Student: What surface does this binder cover on its target, a serine/threonine protein kinase from Pseudomonas?

Tutor: It spans helices, strands and loops, mixing hydrophobic patches with charged side chains. Every structure and outcome here is a computed prediction, with no experiment behind it.

Student: The target sequence is: MNSIELAKRLLEEGCNPSKYAIGSRGGASDAFYLSRRGAQWQVCYTERGQDLQPIYISDSESQACDFFFQYIMAMRHDHCVGFFKSKGNAVALDHELRELGVLSWSDQIPYGGEHDPRYRVFVTGKEIFVAREALGVVPRRDTGA

The starting minibinder, 79 residues long, is: QEEEEEAYRRALALLARAAEGGRREGESDSEFDRRVETEAVAALRRIVDAGELTEEEKEAVRELFASRDRYYRLYDVLQ

The two are predicted to dock like this:
């Protein structure tokens, strides 16, 4: 496949675009990149603005895209569907997703420090399509305030 | 969809610009990540304040940054 088809296919499979980029680098950190470098196509990981050694190199766009597709597909793709200051709102969203038959999981990040956390709710893979259909705009945020 | 993808790449480019000088002498990884995030947040806020992103574009970028392990504070600028 070519790089345009690759981008479309990864989205259709429920991959999270936050984990990868295709084409010229967008300058993102902490993602896998498929890029053209001279006559070659390369797959590498970028961490804190530094490219690591290439994982894969090919003169063929088709071979590089096929490799990248399989490589990204082998990863876990979690999508944030809730981003809350209130733990109660995160619990409520988890319950709503469970009623839909959608598995979810949650974490807590030290967003504004130990005393100002955020609570996130995630769904995995293609469950993002069911979640978007049911919830509308994601991630859901605290209501009111 | 193509506009939404471009908006995300613009936001990622802000992170790349903030990181260009690399880690400073004596700076930890955490301090570097925070500085890069702070600079990128300021730049993204200017783009948002200038009205350069649609609501759909902001929603798409917000969704992607909410999932990240680093630089997720860009999420708040898009509110």
């Amino acid at each position: 496949m070519n790089s345009i088809e690759l981008a479309k296919r990864l989205l259709e499979e429920g991959c999270n675009p936050s984990k990868y980029a295709i084409g010229s680098r967008g300058g993102a950190s902490d993602a896998f990149y498929l890029s053209r470098r001279g006559a070659q196509w390369q797959v590498c990981y970028t961490e804190r603005g530094q490219d690591l050694q290439p994982i894969y190199i090919s003169d063929s766009e088709s071979q590089a895209c096929d490799f990248f597709f399989q490589y990204i597909m082998a990863m876990r793709h979690d999508h944030c569907v809730g981003f809350f200051k209130s733990k109660g709102n995160a619990v409520a969203l988890d319950h709503e997703l469970r009623e839909l038959g959608v598995l979810s999981w949650s974490d807590q990040i030290p967003y504004g420090g130990e005393h100002d956390p955020r609570y996130r709710v995630f769904v995995t893979g293609k469950e993002i399509f069911v979640a978007r259909e049911a919830l509308g705009v994601v991630p859901r945020r605290d209501t009111g305030a | 969809q193509e506009e939404e993808e471009e908006a995300y790449r613009r936001a990622l480019a802000l992170l790349a610009r903030a990181a260009e000088g690399g880690r400073r002498e004596g700076e930890s990884d955490s301090e570097f990540d925070r500085r890069v995030e702070t600079e990128a947040v300021a730049a993204l806020r200017r783009i948002v304040d200038a009205g350069e992103l649609t609501e759909e574009e902001k929603e798409a970028v917000r969704e992607l940054f909410a999932s990240r392990d680093r630089y997720y504070r860009l999420y708040d600028v898009l509110q």

Tutor: That is our template, the design each mutant is made from and compared with until a better one replaces it.

Student: In the binder's third helix, R62 lies near the target's like-charged R141. Does R to Q at position 62 improve binding?

Tutor: No, predicted binding is far worse, with no reliable placement on the target. Removing a repulsion ought to help, so the contacts don't explain this.

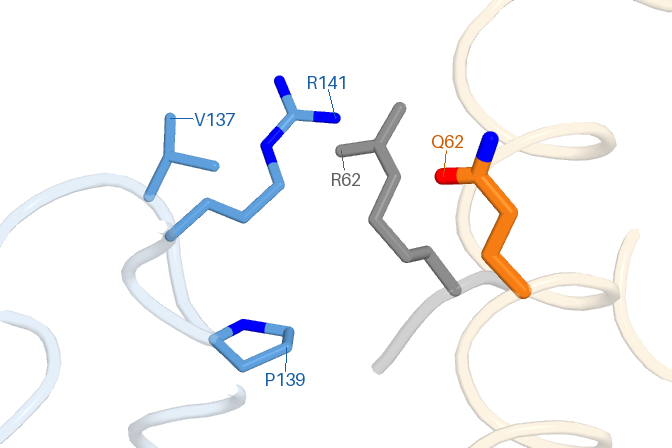
R to Q at position 62 on the template's pose near V137, P139 and R141, with the old side chain gray, the new orange and target residues blue. Throughout, dashed lines are the polar contacts of just the one model drawn; some don't hold up in repeat predictions, and the text doesn't count them.

Student: D29, in the second helix, packs against the target's R48 and forms a salt bridge. Does D to A at position 29 make the binder stick better?

Tutor: No, predicted binding stays roughly where it was. Alanine only grazes R48, but the binder's Y71 gains the target's S29, and its Q79 hydrogen-bonds to R141, perhaps compensating.

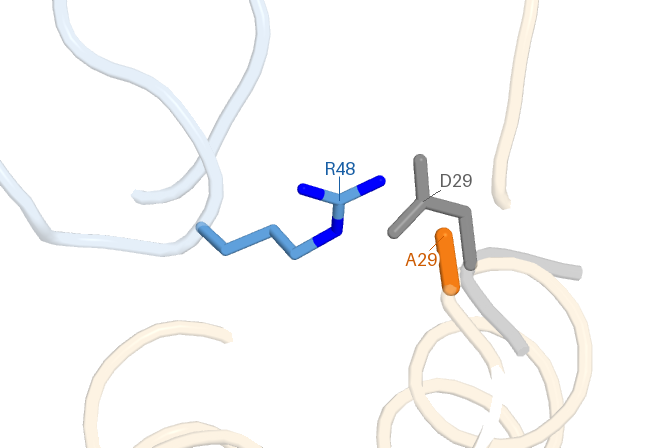
D to A at position 29, beside target R48.

Student: The binder's loop residue R70 pairs with the target's D30, near the like-charged R48. Would R to E at position 70 bind less well?

Tutor: Yes, far less well in the prediction, and no clear pose emerges. Glutamate probably turns attraction to D30 into repulsion.

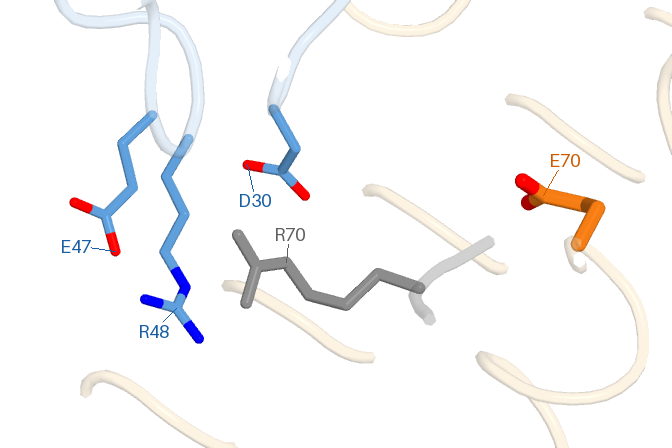
R to E at position 70 on the template's pose, with target D30, E47 and R48.

Student: Is the binder improved by R to Q at position 70, a neutral replacement facing D30?

Tutor: It appears not; predicted binding worsens sharply, again without a dependable pose. That suggests losing the salt bridge is costly even without added repulsion.

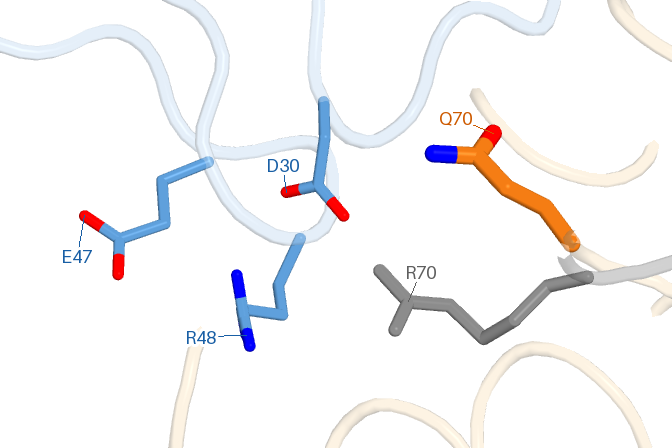
Q replacing R at position 70, near target D30, E47 and R48.

Student: F32, in the second helix, rests against the target's R48. How does F to D at position 32 affect the bound state?

Tutor: It is predicted to be destabilised. The aspartate makes a salt bridge to R48 and the binder's A19 packs there, but D29 loses both its bridge and its packing. One bridge apparently just replaces another, at the price of the aromatic ring.

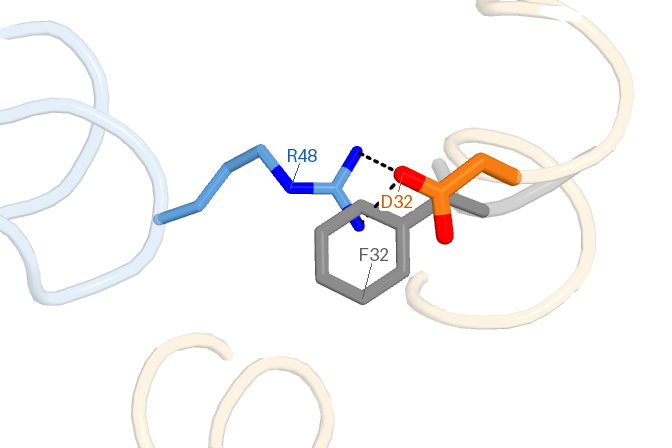
F to D at position 32, beside target R48.

Student: A66, in the third helix, nestles against the target's C80 and F83, its backbone hydrogen-bonded to R120. Does A to R at position 66 reduce the hold?

Tutor: Yes, the predicted hold is greatly reduced, with no convincing pose. A long, charged chain probably cannot fit this snug hydrophobic spot.

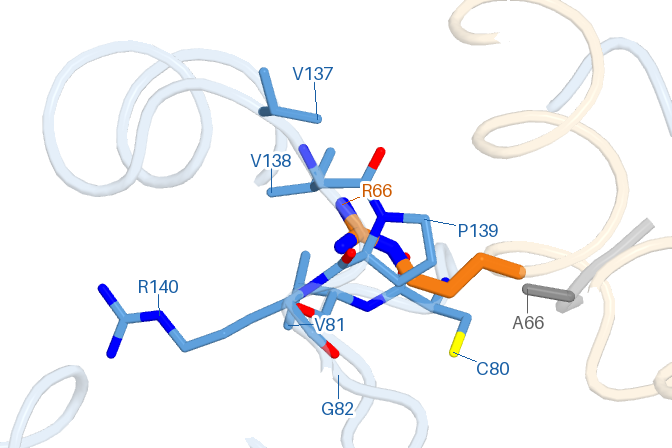
A to R at position 66 on the template's pose, with target C80, V138 and P139.

Student: Back to the arginine that pairs with the target's D30: does R to A at position 70 bind better?

Tutor: No, it is predicted to bind far worse and finds no settled position. Shrinking the side chain fails too, again pointing to the missing positive charge.

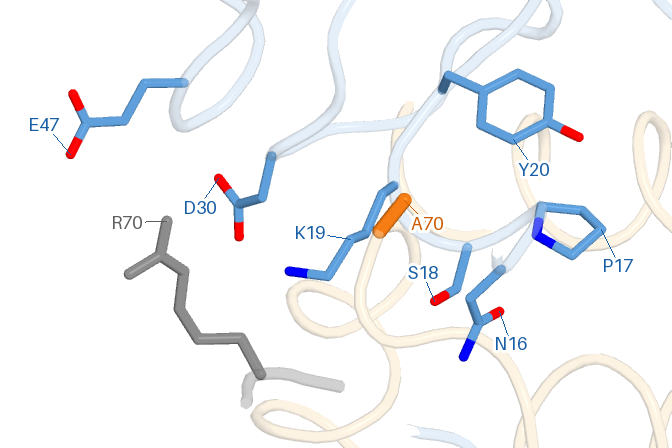
R to A at position 70 on the template's pose, with target Y20, D30 and E47.

Student: D33, in the second helix, also packs on the target's R48 and forms a salt bridge. Does D to F at position 33 help the binder stick?

Tutor: No, it makes predicted binding much worse, leaving the pose uncertain. This bridge may matter more than D29's, or the ring may be too bulky.

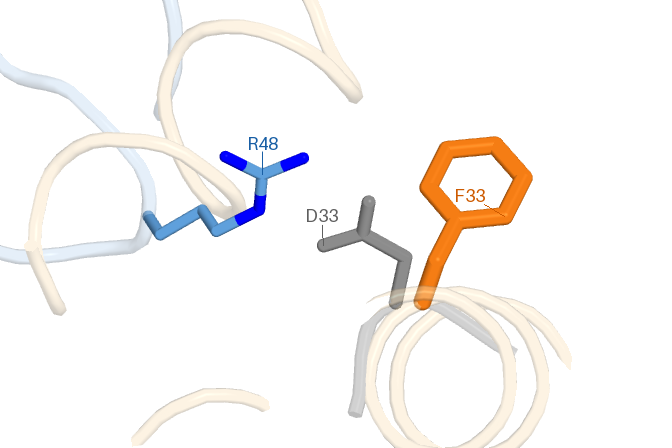
D to F at position 33 on the template's pose, beside target R48.

Student: E5, in the first helix, has no lasting contact with the target. Would E to Y at position 5 bind less well?

Tutor: No, it is predicted to bind better, and becomes the template. Tyrosine packs against the target's L11 and P17, probably helping by covering hydrophobic surface that glutamate left unused.

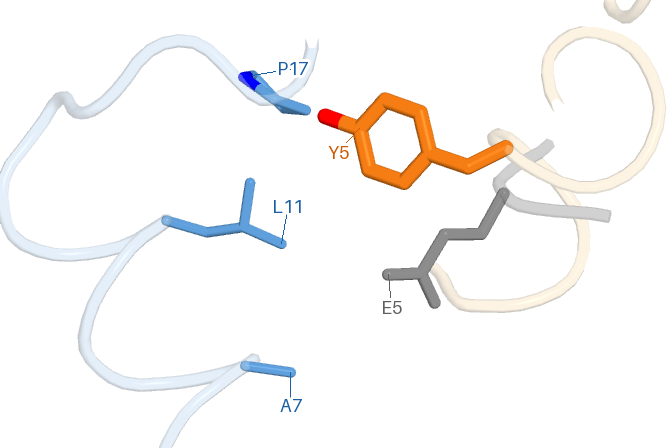
E to Y at position 5, with target A7, L11 and P17.

Student: E63, in the third helix, forms a salt bridge with the target's R132 and leans on V138. Is the binder improved by E to M at position 63?

Tutor: It appears not; predicted binding worsens. Methionine packs against R132 and P139, but that seems a poor substitute for the charge pair.

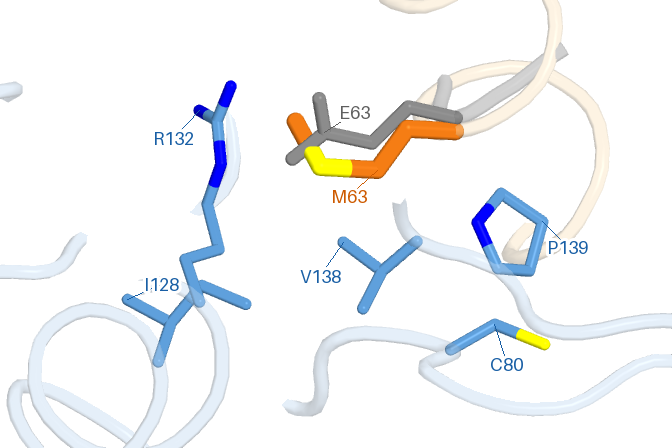
E to M at position 63, with target R132, V138 and P139.

Student: The binder's loop residue Y71 only brushes the target's A28 and D30. What does Y to F at position 71 do to the bound state?

Tutor: It is strongly destabilised in the prediction, with no trustworthy pose. Only a hydroxyl is removed, and such faint contacts don't explain the loss.

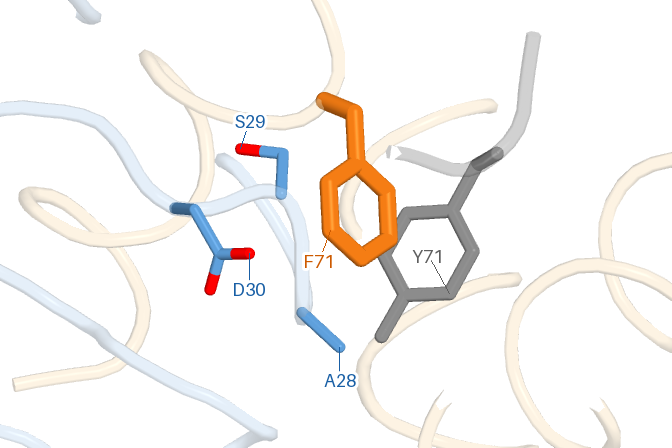
Y to F at position 71 on the template's pose, with target A28, S29 and D30.

Student: Does R to Y at position 70, putting a ring in place of the bridge to the target's D30, reduce the hold?

Tutor: Yes, the predicted hold is reduced. Tyrosine packs on D30, and the binder's R68 gains a hydrogen bond to the backbone of the target's S18. A pose survives, but these contacts apparently cannot replace the charge.

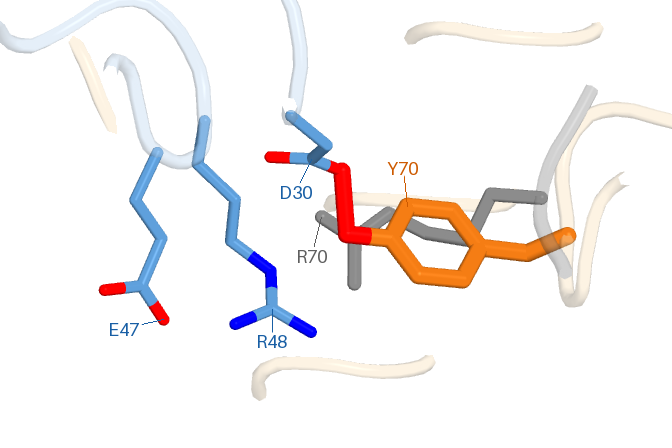
R to Y at position 70, with target D30, E47 and R48.

Student: Returning to the glutamate that touches the target's R132 and V138, does E to N at position 63 improve binding?

Tutor: No, it is predicted to bind worse. Asparagine hydrogen-bonds to V138's backbone and packs on V138 and P139, while the binder's Y5 loses L11. Like methionine, it gives up the salt bridge, the likely shared cause.

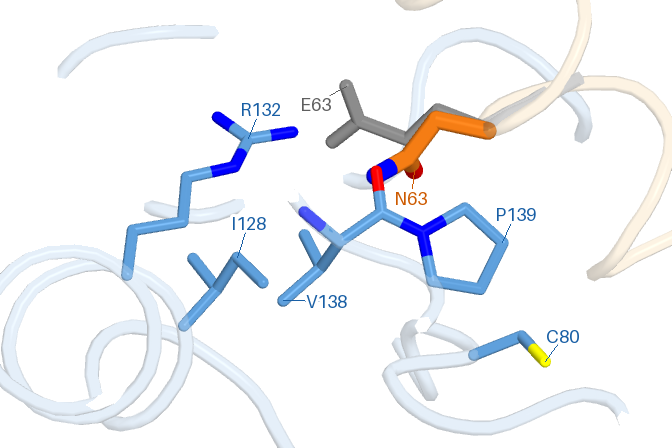
E to N at position 63, with target R132, V138 and P139.

Student: The binder's loop residue D69 scarcely reaches the target's R120. Does D to Y at position 69 make it stick better?

Tutor: No, predicted binding hardly moves. Tyrosine merely skims the target's D78, W105 and R120, so little seems gained or lost.

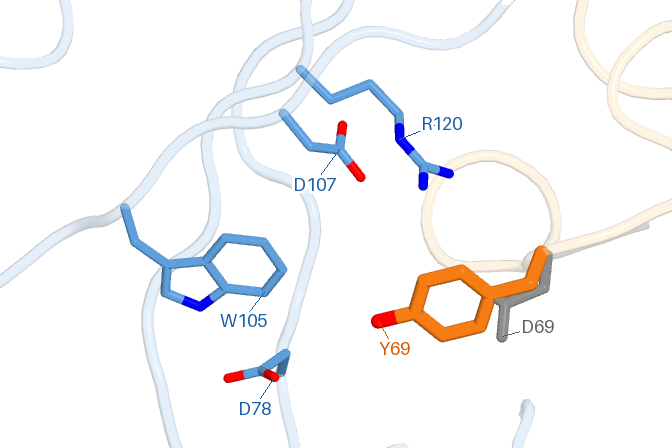
D to Y at position 69, with target D78, W105 and R120.

Student: L64, in the third helix, sits against the target's P17. Would L to V at position 64 bind less well?

Tutor: No, about as well, by prediction. Valine keeps P17 and adds S18, suggesting either hydrophobic side chain serves. The template stays unchanged.

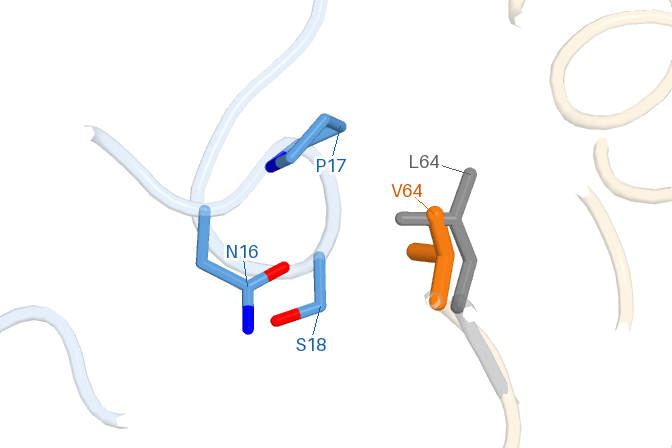
L to V at position 64, with target N16, P17 and S18.

Student: Is the binder improved by R to E at position 62, reversing the charge beside the target's R141?

Tutor: It appears not; predicted binding falls steeply and no clear pose remains. As with glutamine, charge alone doesn't explain it. Arginine may serve some structural role.

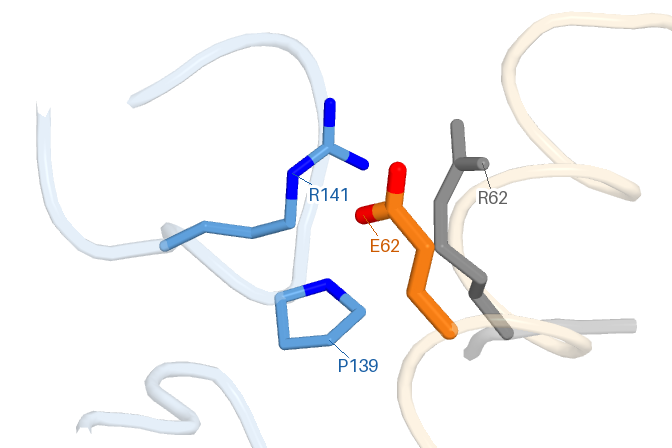
R to E at position 62 on the template's pose, with target P139 and R141.

Student: Y8, in the first helix, lies against the target's S18. How does Y to V at position 8 affect the bound state?

Tutor: It is predicted to be stabilised, so this mutant becomes the template. Valine takes over the target's P17 from Y5. The binder's L12 and L64 now pack on S18, and A16 on G26, although S67 loses its hydrogen bond to N16. The smaller side chain may let the helix settle more snugly.

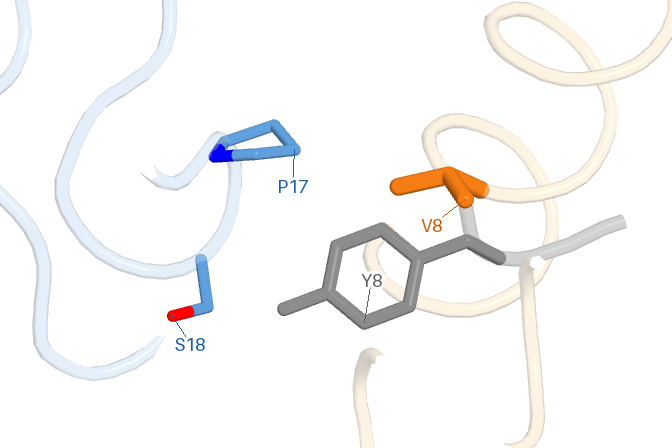
Y to V at position 8, with target P17 and S18.

Student: E2, at the start of the first helix, makes no steady target contact. Does E to L at position 2 reduce the hold?

Tutor: No, the predicted hold becomes firmer, and the mutation is kept. Leucine has no steady contact either, but the binder's L15 now packs on the target's S29 and R68 gains a hydrogen bond to it. The effect is presumably indirect; the contacts don't reveal how.

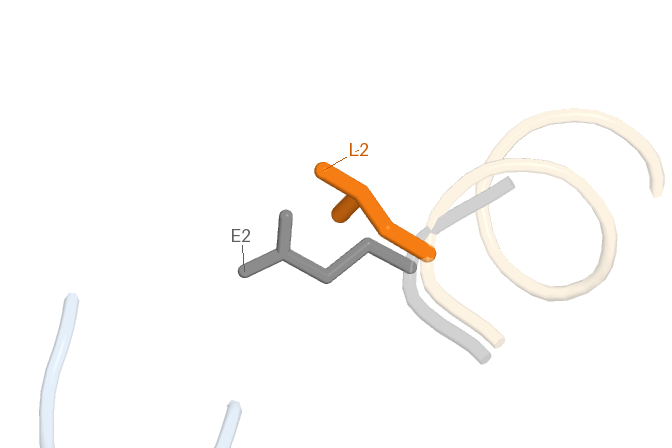
E to L at position 2, with no target residue close enough to draw.

Student: Which design comes out best overall?

Tutor: That last one, which carries L2, Y5 and V8 and is predicted to bind far better than the start: QLEEYEAVRRALALLARAAEGGRREGESDSEFDRRVETEAVAALRRIVDAGELTEEEKEAVRELFASRDRYYRLYDVLQ

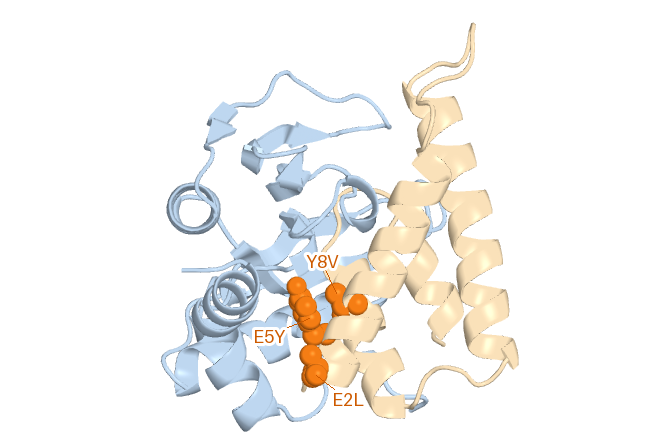
The final complex, target pale blue and binder pale orange, with side chains that differ from the start as orange spheres.

Student: So what does this target want from a binder?

Tutor: The predictions favor hydrophobic packing from the first helix, with an aromatic at 5 on the target's L11 and a compact side chain at 8 on P17, helped by leucine at 2. They favor R70 opposite the target's D30, E63 opposite R132, and D33 with F32 against R48. Position 66 seems best kept small against C80 and F83, and R62 and Y71 are worth keeping, though the reasons are unclear.

The binder's Y72, R73 and D76 also contact the target's Y111, and Y75 covers F83 and P139, but these are untested. Positions 29, 64 and 69 tolerate the substitutions tried. The predictions argue against crowding position 66, replacing the ring at 32 with an acid, or trading the salt bridges at 33, 63 and 70 for uncharged contacts.